Predicted effects of replacements in a nanobody against a cyclic nucleotide-binding domain-containing protein

A phenylalanine on a helix is the most distinctive residue of the site examined here, a broad aromatic face beside strands rich in isoleucine and valine. The target was a cyclic nucleotide-binding domain-containing protein from Betaproteobacteria, and the binder was a nanobody. Structures and effects alike were computed, not measured: each comparison rests on how a structure prediction model scored the interface.

Target sequence: MWILSLLKPDPPLASHFMPGKIHHVPAGCALFEEGDAGDTMYILTHGSAEISSPARAVEPLGPGAIVGELSLVAPGPRPATVKARQDCEFVAVDARSFQDIVRDNPAFALEVMRSLARRLPATPQG

Starting nanobody sequence: QVQLVESGGGLVQVGGSLRLSCVVSGSSLPFGLMGWYRQAPGKRREMVADISFGGIANYAGSVKGRFTISRDNAKKTSYLQMNNVKPEDTGVYYCRLVFATDYWGQGTQVTVSS

Computed backbone of the complex, before any changes:
Amino acid sequence: MWILSLLKPDPPLASHFMPGKIHHVPAGCALFEEGDAGDTMYILTHGSAEISSPARAVEPLGPGAIVGELSLVAPGPRPATVKARQDCEFVAVDARSFQDIVRDNPAFALEVMRSLARRLPATPQG
Amino acid sequence: QVQLVESGGGLVQVGGSLRLSCVVSGSSLPFGLMGWYRQAPGKRREMVADISFGGIANYAGSVKGRFTISRDNAKKTSYLQMNNVKPEDTGVYYCRLVFATDYWGQGTQVTVSS
Repeated sequence: MWILSLLKPDPPLASHFMPGKIHHVPAGCALFEEGDAGDTMYILTHGSAEISSPARAVEPLGPGAIVGELSLVAPGPRPATVKARQDCEFVAVDARSFQDIVRDNPAFALEVMRSLARRLPATPQG
Repeated sequence: QVQLVESGGGLVQVGGSLRLSCVVSGSSLPFGLMGWYRQAPGKRREMVADISFGGIANYAGSVKGRFTISRDNAKKTSYLQMNNVKPEDTGVYYCRLVFATDYWGQGTQVTVSS
């Protein structure tokens, strides 16, 4: 990229105040798979994906979907696989970034809890 | 508790320019896909432009090269810069945020006059 594109007074809107790294996942590739070690949540910001596990039917994911939120709270093996259906953009949110976002945007915690709650009623055997 | 408030609509002459803004307020999140849709009388609401958190923008064919979408993630705001407007651009313009669910603004009227 030529130096002139770097002289804009504000960076591209997308790069301002990002809480974590943008992860690009090509169609057909996984963001993470069941059993992978994990401690980071992701937000699907572009494209389409799906989440699946041995115990659950495939769930389609669109922009705004939150995944990996359980591993954010309780780090360990991923309980599910997230796979891109088309080229995807995800934003990584680790525990520190999550706390920083919630400090300025307390409703973010509620959005994460809604994502968790939405996935619980579909499969409980208890 | 999420509200989308559009502003900047009004009357504009053919060939002129107008800038729409949409501020997301309340317990909103900055990460969603932000978009602009429009509805002319008697027609279906149609996509005009949208932009991902990462800055990937898409446009309807009818506005490519004339309209530019942008966003300021820190301000939770999206902008639609409308240049070289045409009579067919007349309609109510709605802001949209897609994050876990769909959120819509109340709309702002844009009227293109000759």

Residues are numbered sequentially along each chain, not by an antibody scheme. The phenylalanine is target Phe108. In the starting model it was met by binder Leu29 and Phe31 from CDR1 and Phe99 from CDR3. Phe99 also reached target Ile43, Gly64, Ile66 and Glu111. In CDR2, binder Ser52 and the backbone of Gly54 hydrogen-bonded to target Glu89, Phe53 lay against Thr45 and Val91, and Ile56 lay against His46. The starting design was the first template, and each mutant was compared with the best design up to that point.

The first mutant carried Tyr103 to Trp, in CDR3. The tyrosine had hydrogen-bonded to target Glu111. Versus the template, the replacement was predicted to bind about equally well, and the template was kept. The tryptophan found no steady partner on the target, the pose shifted, and Phe99 lost its contact with Ile66. The hydrogen bond to Glu111 probably contributed little.

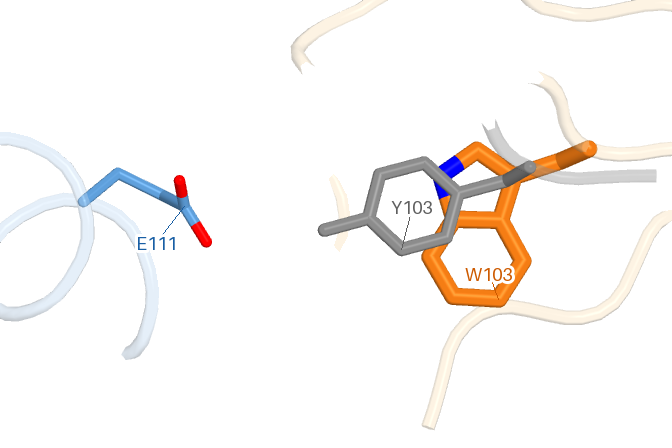
Binder Tyr103 to Trp near target Glu111, with the old side chain in gray, the new one in orange and the target residue in blue. Each close-up shows one of several predicted models, with close polar atoms joined by dashes; the description keeps to bonds found in a majority of the models.

Next came Phe31 to Arg, in CDR1. The phenylalanine had packed against target Ile43, Ile101 and Phe108. With arginine, the hold of the binder on the target was predicted to tighten, and this mutant became the template. Arg31 lay against Val91, close to the like-charged Lys21. The pose shifted, and Gln1, Ser27 and Ser28 all gained hydrogen bonds to Asp104, while Lys76 lost its bond to Asn105 and Phe99 its contacts with Ile66 and Glu111. The contacts do not separate the arginine's own share from that of the shift.

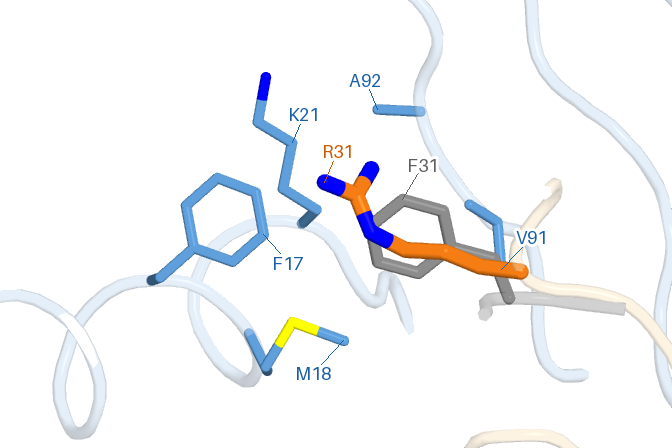
Binder Phe31 to Arg, the old binder laid onto the new pose, with target Phe17, Met18, Lys21, Val91 and Ala92.

The third mutant combined Ser27 to Asn, Ser52 to Met and Thr101 to Ser. In the template, Ser27 hydrogen-bonded to target Asp104, Ser52 hydrogen-bonded to Glu89, and Thr101 lay against Glu111. In simulations of the complex with the target, the triple mutant was predicted to bind far less favorably than the template, which was retained. The model gave no reliable placement for it. Methionine is a poor substitute for a serine that hydrogen-bonds to Glu89, a possible factor, but the three replacements were not separated.

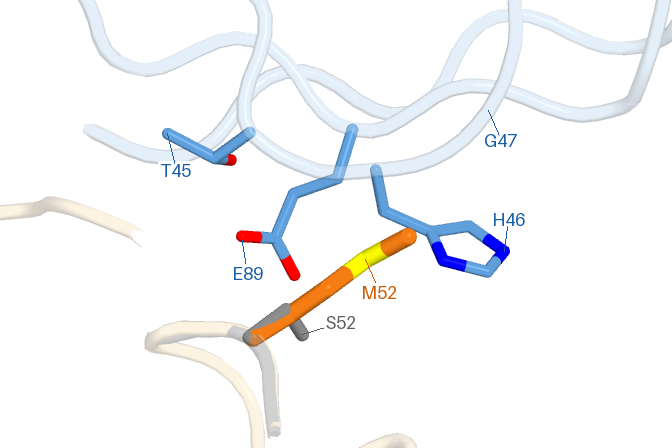
Binder Ser52 to Met, the variant laid onto the earlier design's pose, with target Thr45, His46, Gly47 and Glu89.

Val98 to Asp followed, in CDR3, where the valine made only light contact with target Pro63 and Gly64. Versus the template, the aspartate mutant was predicted to bind far worse, and it was set aside. Its position on the target could not be modelled with confidence. So few contacts do not explain so large a loss, though a negative charge may be poorly suited to these nonpolar surroundings.

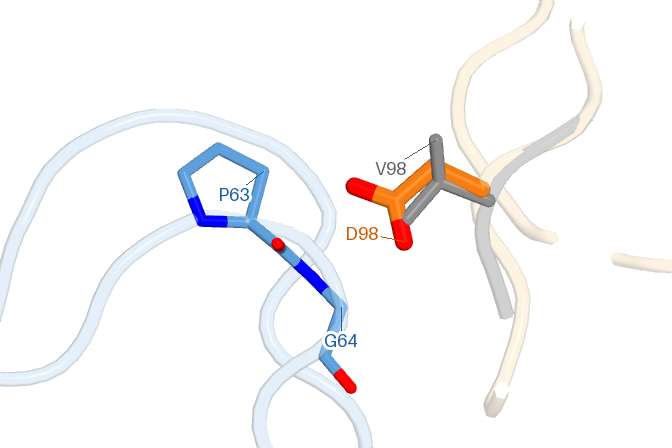
Binder Val98 to Asp, the variant laid onto the earlier design's pose, with target Pro63 and Gly64.

In CDR2, Ile56 was changed to Tyr. The isoleucine had packed against target His46 alone. With tyrosine, the predicted hold of the binder on the target tightened, and the mutant became the new template. Tyr56 packed against His24, His46 and Glu89 and hydrogen-bonded to His24, although the backbone bond between Gln1 and Asp104 was lost. An aromatic ring with a polar hydroxyl probably suited this polar patch better than a purely aliphatic chain.

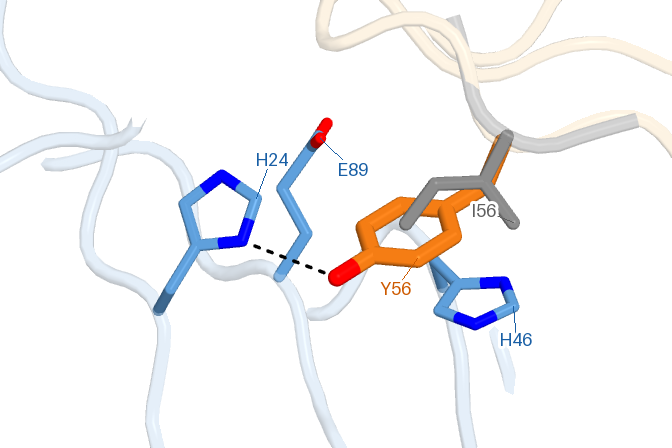
Binder Ile56 to Tyr, with target His24, His46 and Glu89.

The next replacement was Phe53 to Pro, also in CDR2, where the phenylalanine lay against target Ile22. In simulations of the complex, the proline mutant was predicted to bind about as favorably as the template, which stayed in place. Pro53 touched both Ile22 and Thr45. The pose shifted, and contacts from Tyr56 to His24 and from Thr101 to Ala107 were lost. A small nonpolar side chain apparently served here about as well as a large aromatic one.

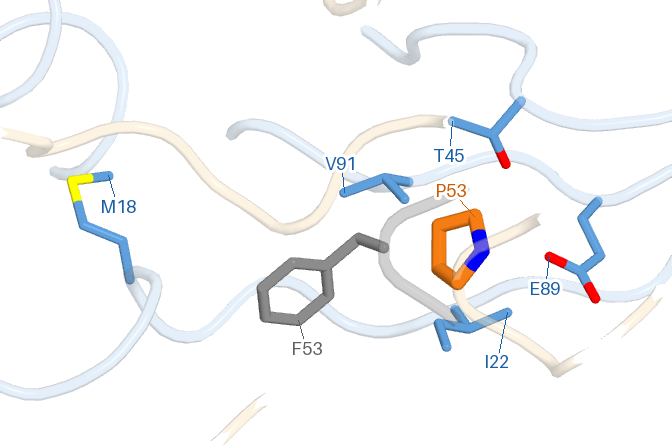
Binder Phe53 to Pro, with target Met18, Ile22, Thr45, Glu89 and Val91.

Arg31 to Gln returned to position 31, where the arginine lay against target Val91. Versus the template, glutamine was predicted to bind worse, and the arginine was kept. Gln31 held no steady contact, while Tyr56 lost His24 and Glu89 and Thr101 lost Ala107. The shorter, uncharged side chain probably could not maintain the arginine's contact with Val91.

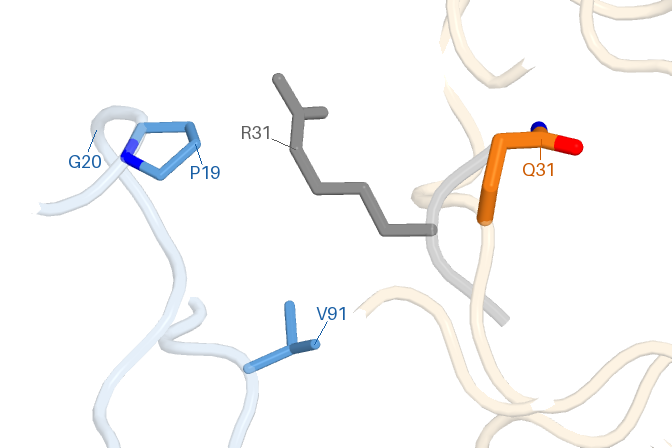
Binder Arg31 to Gln, with target Pro19, Gly20 and Val91.

Arg31 to Ile placed a nonpolar side chain at the same position, again in place of the arginine's contact with target Val91. With isoleucine, the hold of the binder on the target was predicted to loosen, and the template again stood. Ile31 reached both Ile43 and Val91, and Phe99 gained Ile101. However, the pose shifted, Phe99 lost Val91 and Val93, and Tyr56 lost His24. The added nonpolar contact at position 31 probably did not make up for these losses.

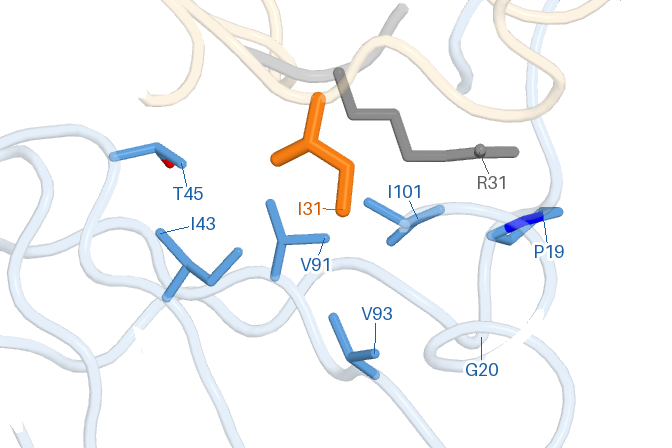
Binder Arg31 to Ile, with target Pro19, Gly20, Ile43, Thr45, Val91, Val93 and Ile101.

A triple mutant then joined Leu33 to Tyr, Gly54 to Lys and Ala100 to Pro. Leu33 lightly touched target Thr45 and Pro63, the backbone of Gly54 hydrogen-bonded to Glu89, and Ala100 packed against Ile66 and Phe108. In simulations of the complex, this mutant was predicted to bind far less favorably than the template and was not carried forward. No trustworthy pose emerged. All three replacements were bulkier than the originals, so crowding is a possible cause, but none can be singled out.

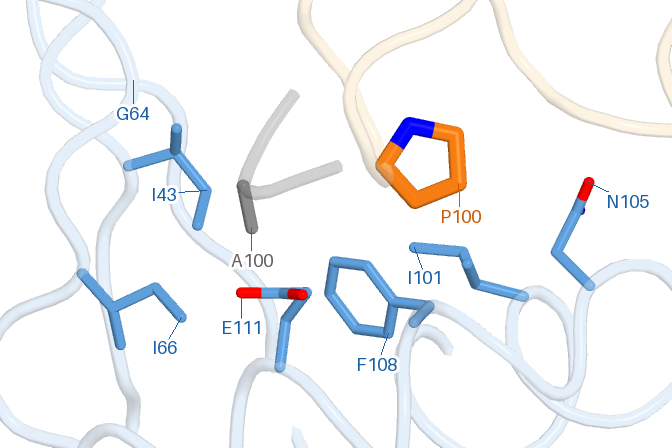
Binder Ala100 to Pro, the variant laid onto the earlier design's pose, with target Ile43, Gly64, Ile66, Ile101, Asn105, Phe108 and Glu111.

Arg31 to Ser, Phe53 to Tyr and Phe99 to Leu were introduced together. Arg31 lay against target Val91 and Phe53 against Ile22, while Phe99 packed against Ile43, Val91, Val93 and Phe108. Versus the template, the combination was predicted to bind far worse, and the template was unchanged. The model could not place it confidently. Leucine lacks the aromatic ring that made the widest set of these contacts, which may have mattered, but the effects were not isolated.

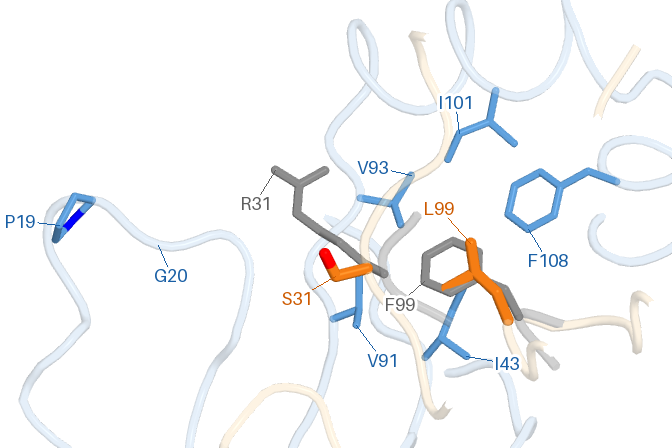
Binder Phe99 to Leu and Arg31 to Ser, with target Pro19, Gly20, Ile43, Val91, Val93, Ile101 and Phe108.

Ala100 to Ile was examined alone. The alanine, in CDR3, packed against target Ile66 and Phe108. With isoleucine, the predicted hold of the binder on the target loosened greatly, and the alanine was retained. Here too the model offered no dependable pose. The neighbors are nonpolar, so polarity is an unlikely culprit; the larger side chain probably did not fit.

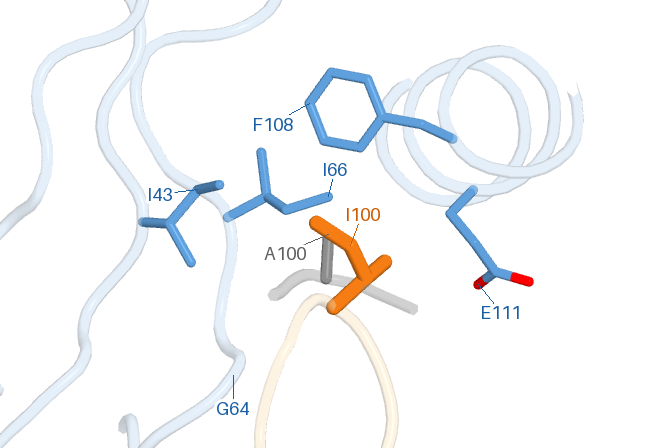
Binder Ala100 to Ile, with target Ile43, Gly64, Ile66, Phe108 and Glu111.

Another triple mutant combined Pro30 to Ile, Arg31 to Phe and Phe53 to Pro. Pro30 had no steady target contact, Arg31 lay against target Val91, and Phe53 lay against Ile22. In simulations of the complex, this mutant was predicted to bind more favorably than the template and replaced it. Ile30 packed against Ile101, Phe31 lightly touched Phe17, Thr45 and Val91, and Pro53 packed against Thr45 and Val91. The pose shifted: Gln1 regained its backbone bond to Asp104, the backbone of Val2 bonded to Asn105, and Leu29 reached Asp100, while Tyr56 lost Glu89 and Thr101 lost Ala107. The nonpolar match between Ile30 and Ile101 may have helped, but the gain belongs to the combination.

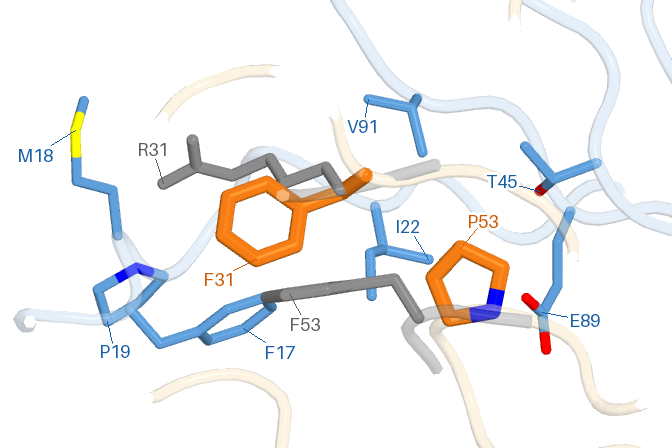
Binder Arg31 to Phe and Phe53 to Pro, with target Phe17, Met18, Pro19, Ile22, Thr45, Glu89 and Val91.

From this template, Pro53 to His, Ala100 to Leu and Thr101 to Tyr were introduced together. Pro53 packed against target Thr45 and Val91. Ala100 shared a backbone-to-backbone hydrogen bond with Gly64 and packed against Ile66 and Phe108, and Thr101 lay against Glu111. Versus the template, the mutant was predicted to bind far worse and was dropped. Its pose could not be resolved with confidence. Added bulk at position 100 is a likely contributor, given the result with isoleucine alone, but the other two replacements may also have counted.

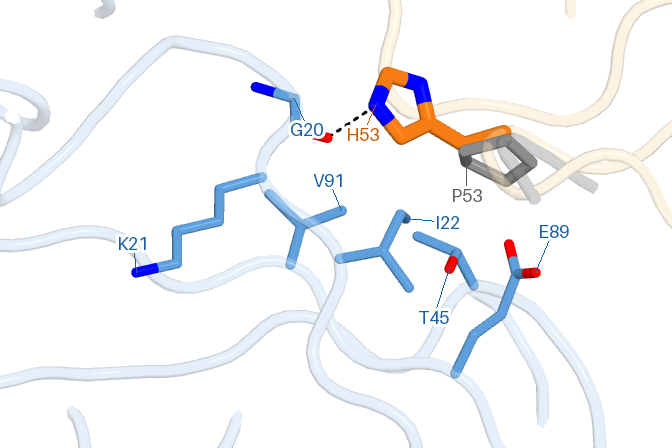
Binder Pro53 to His, with target Gly20, Lys21, Ile22, Thr45, Glu89 and Val91.

The next mutant held Ser27 to Asn, Tyr56 to Thr and Thr101 to Trp. Ser27 grazed target Ile101 and Asn105, Tyr56 packed against His46, and Thr101 lay against Glu111. With these replacements, the hold of the binder on the target was predicted to loosen greatly, and the template remained. Asn27 grazed Asp104 and Asn105, Thr56 still met His46, and Trp101 still met Glu111. Val2 lost its bond to Asn105 and Leu29 its contact with Ile101. These modest changes do not fully explain the size of the loss.

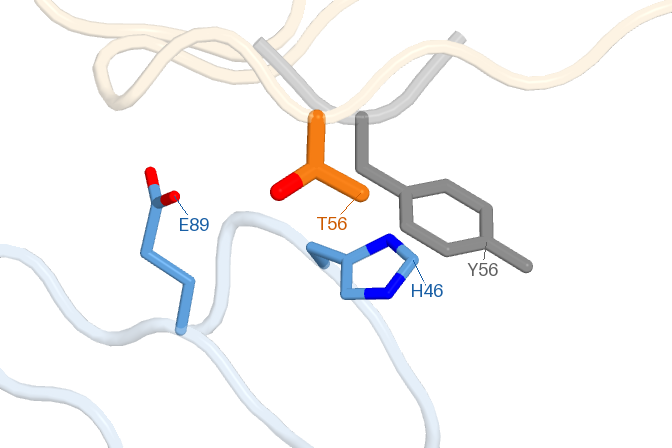
Binder Tyr56 to Thr, with target His46 and Glu89.

Gly32 to His was a single replacement in CDR1, where the glycine only brushed target Thr45. In simulations of the complex, the histidine mutant was predicted to bind far less favorably than the template, which was kept. His32 made no steady contact, and the pose shifted. Ser28 gained a backbone bond to Asp104, Phe31 gained Ile101 and Tyr56 gained Glu89, but the backbone bonds from Gln1 to Asp104 and Val2 to Asn105 were lost, as was the contact between Ile30 and Ile101. A bulky ring in place of a bare hydrogen probably disturbed the fit of the loop.

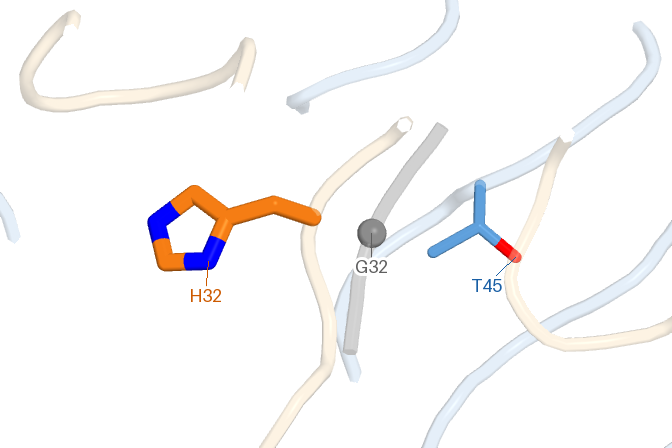
Binder Gly32 to His, with target Thr45.

Ser52 to His, Gly54 to Glu and Ala100 to Ile were then combined. Ser52 and the backbone of Gly54 both hydrogen-bonded to target Glu89, while Ala100 bonded to the backbone of Gly64 and packed against Ile66 and Phe108. Versus the template, this mutant was predicted to bind far worse, and it was not adopted. No reliable pose was obtained. Isoleucine at position 100 had already done poorly alone, and a glutamate at position 54 could repel target Glu89; their shares remain unknown.

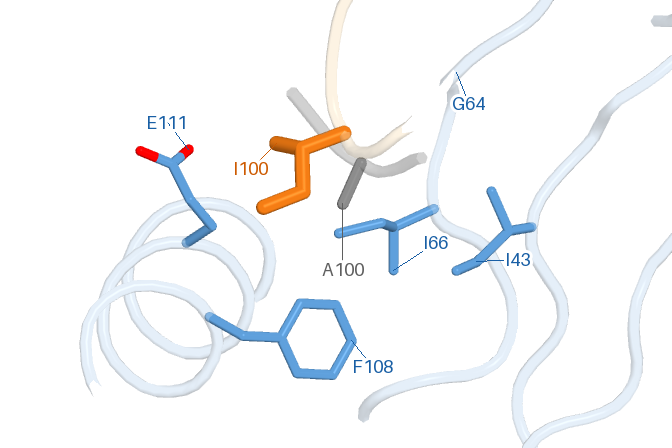
Binder Ala100 to Ile in the triple mutant, with target Ile43, Gly64, Ile66, Phe108 and Glu111.

Gly26 to Arg, in CDR1, altered a residue whose backbone hydrogen-bonded to target Asn105. With arginine, the hold of the binder on the target was predicted to be about unchanged, and the template was left as it was. The backbone bond to Asn105 persisted. Because that bond does not use the side chain, the large change in size and charge probably had little effect on it.

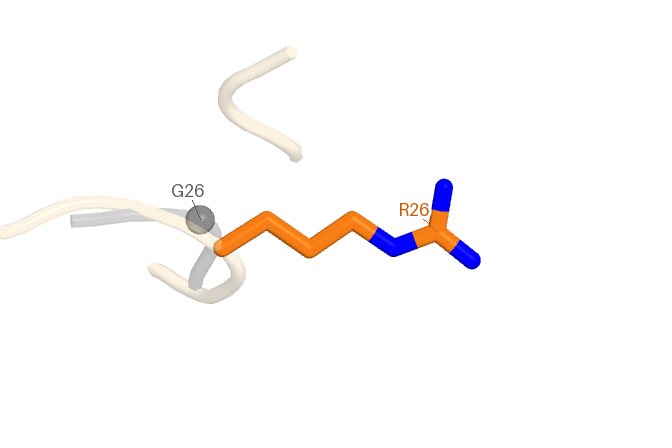
Binder Gly26 to Arg, with no target residue close enough to be drawn.

Ser28 to Trp, Gly55 to Ala and Thr101 to Asn formed the next mutant. Ser28 had no steady target contact, Gly55 grazed target Glu89, and Thr101 lay against Glu111. In simulations of the complex, the mutant was predicted to bind far less favorably than the template, which was retained. Trp28 packed against Ile101, Ala55 still grazed Glu89, and Asn101 both packed against and hydrogen-bonded to Glu111. Ser27 also gained a bond to Asp104, and Tyr56 gained Glu89. The pose shifted, however, costing the backbone bonds of Gln1 and Val2 and the contact between Leu29 and Asp100. The new contacts apparently did not compensate, and no single replacement can be blamed.

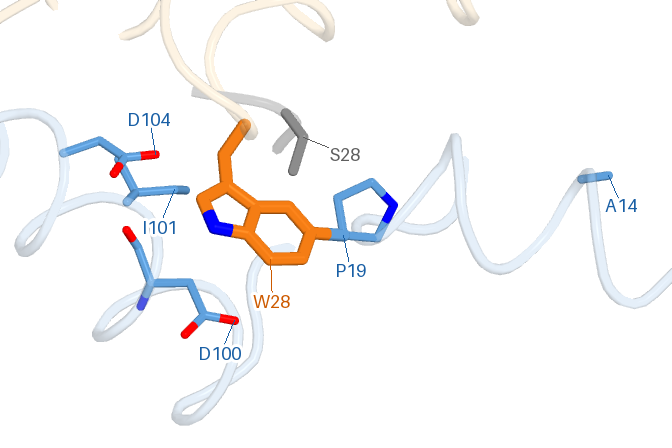
Binder Ser28 to Trp, with target Ala14, Pro19, Asp100, Ile101 and Asp104.

Ala100 to Arg was another single replacement in CDR3. The alanine shared its backbone-to-backbone bond with target Gly64 and packed against Ile66 and Phe108. Versus the template, arginine was predicted to bind far worse, and the alanine stayed. The arginine side chain hydrogen-bonded to the backbone of Gly64 and packed against Ile66, but contact with Phe108 was gone. The pose shifted; Ser27 gained Asn105 and Phe31 gained Ile43 and Ile101, while Gln1, Val2 and Leu29 lost their contacts with Asp104, Asn105 and Asp100. A long, charged side chain was probably a poor substitute for a small one beside Phe108.

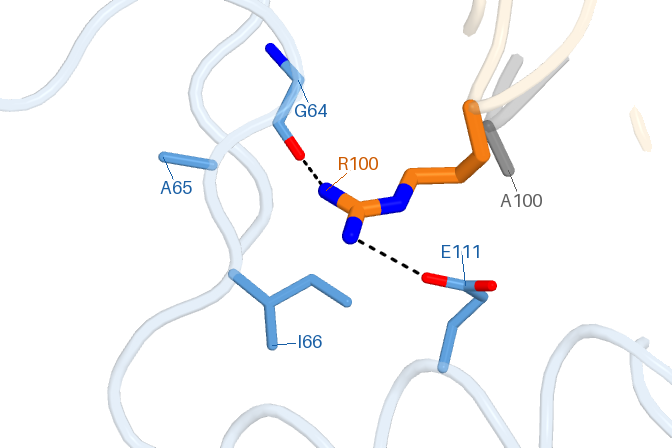
Binder Ala100 to Arg, the old binder laid onto the new pose, with target Gly64, Ala65, Ile66 and Glu111.

The best design overall was therefore the template formed by Pro30 to Ile, Arg31 to Phe and Phe53 to Pro on top of Ile56 to Tyr. It differed from the start at positions 30, 53 and 56, position 31 having returned to phenylalanine, and its predicted binding was far better than that of the start.

Final nanobody sequence: QVQLVESGGGLVQVGGSLRLSCVVSGSSLIFGLMGWYRQAPGKRREMVADISPGGYANYAGSVKGRFTISRDNAKKTSYLQMNNVKPEDTGVYYCRLVFATDYWGQGTQVTVSS

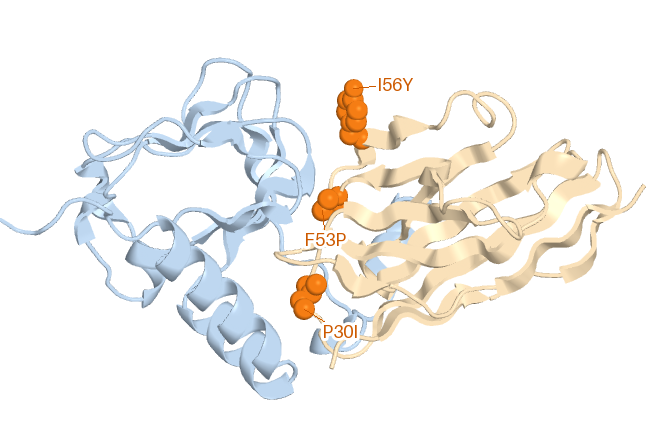
The whole final complex, with the target in pale blue, the binder in pale orange and the side chains that differ from the start as orange spheres.

Taken together, the predictions favored a binder that met the nonpolar center of this target with a compact CDR3. Phe99 spanned target Ile43, Val91, Val93 and Phe108, and an aromatic side chain seemed suited to that role, although its loss was modelled only in combination. Beside it, position 100 called for alanine: isoleucine and arginine were each predicted to be far worse alone, and proline and leucine appeared only in combinations that did poorly. Aspartate at position 98 and histidine at position 32 were also to be avoided.

At the edge formed by Glu89 and His46, the predictions favored tyrosine over isoleucine at position 56. Small residues at 52 and 54 kept hydrogen bonds to Glu89, and their larger replacements were seen only in combinations that did poorly. Proline was acceptable at position 53. Position 31 depended on its context: arginine surpassed phenylalanine in the starting design, and glutamine and isoleucine later, yet phenylalanine worked alongside Ile30 and Pro53. Along the helix bearing Ile101, Asp104 and Asn105, the best model joined nonpolar contacts from Leu29 and Ile30 to backbone bonds from Gln1, Val2 and Gly26. The side chain at 26 appeared free to vary, and tryptophan was tolerated at 103 in the starting design. Threonine at 101 was best left in place, with the reservation that its replacements were never modelled alone.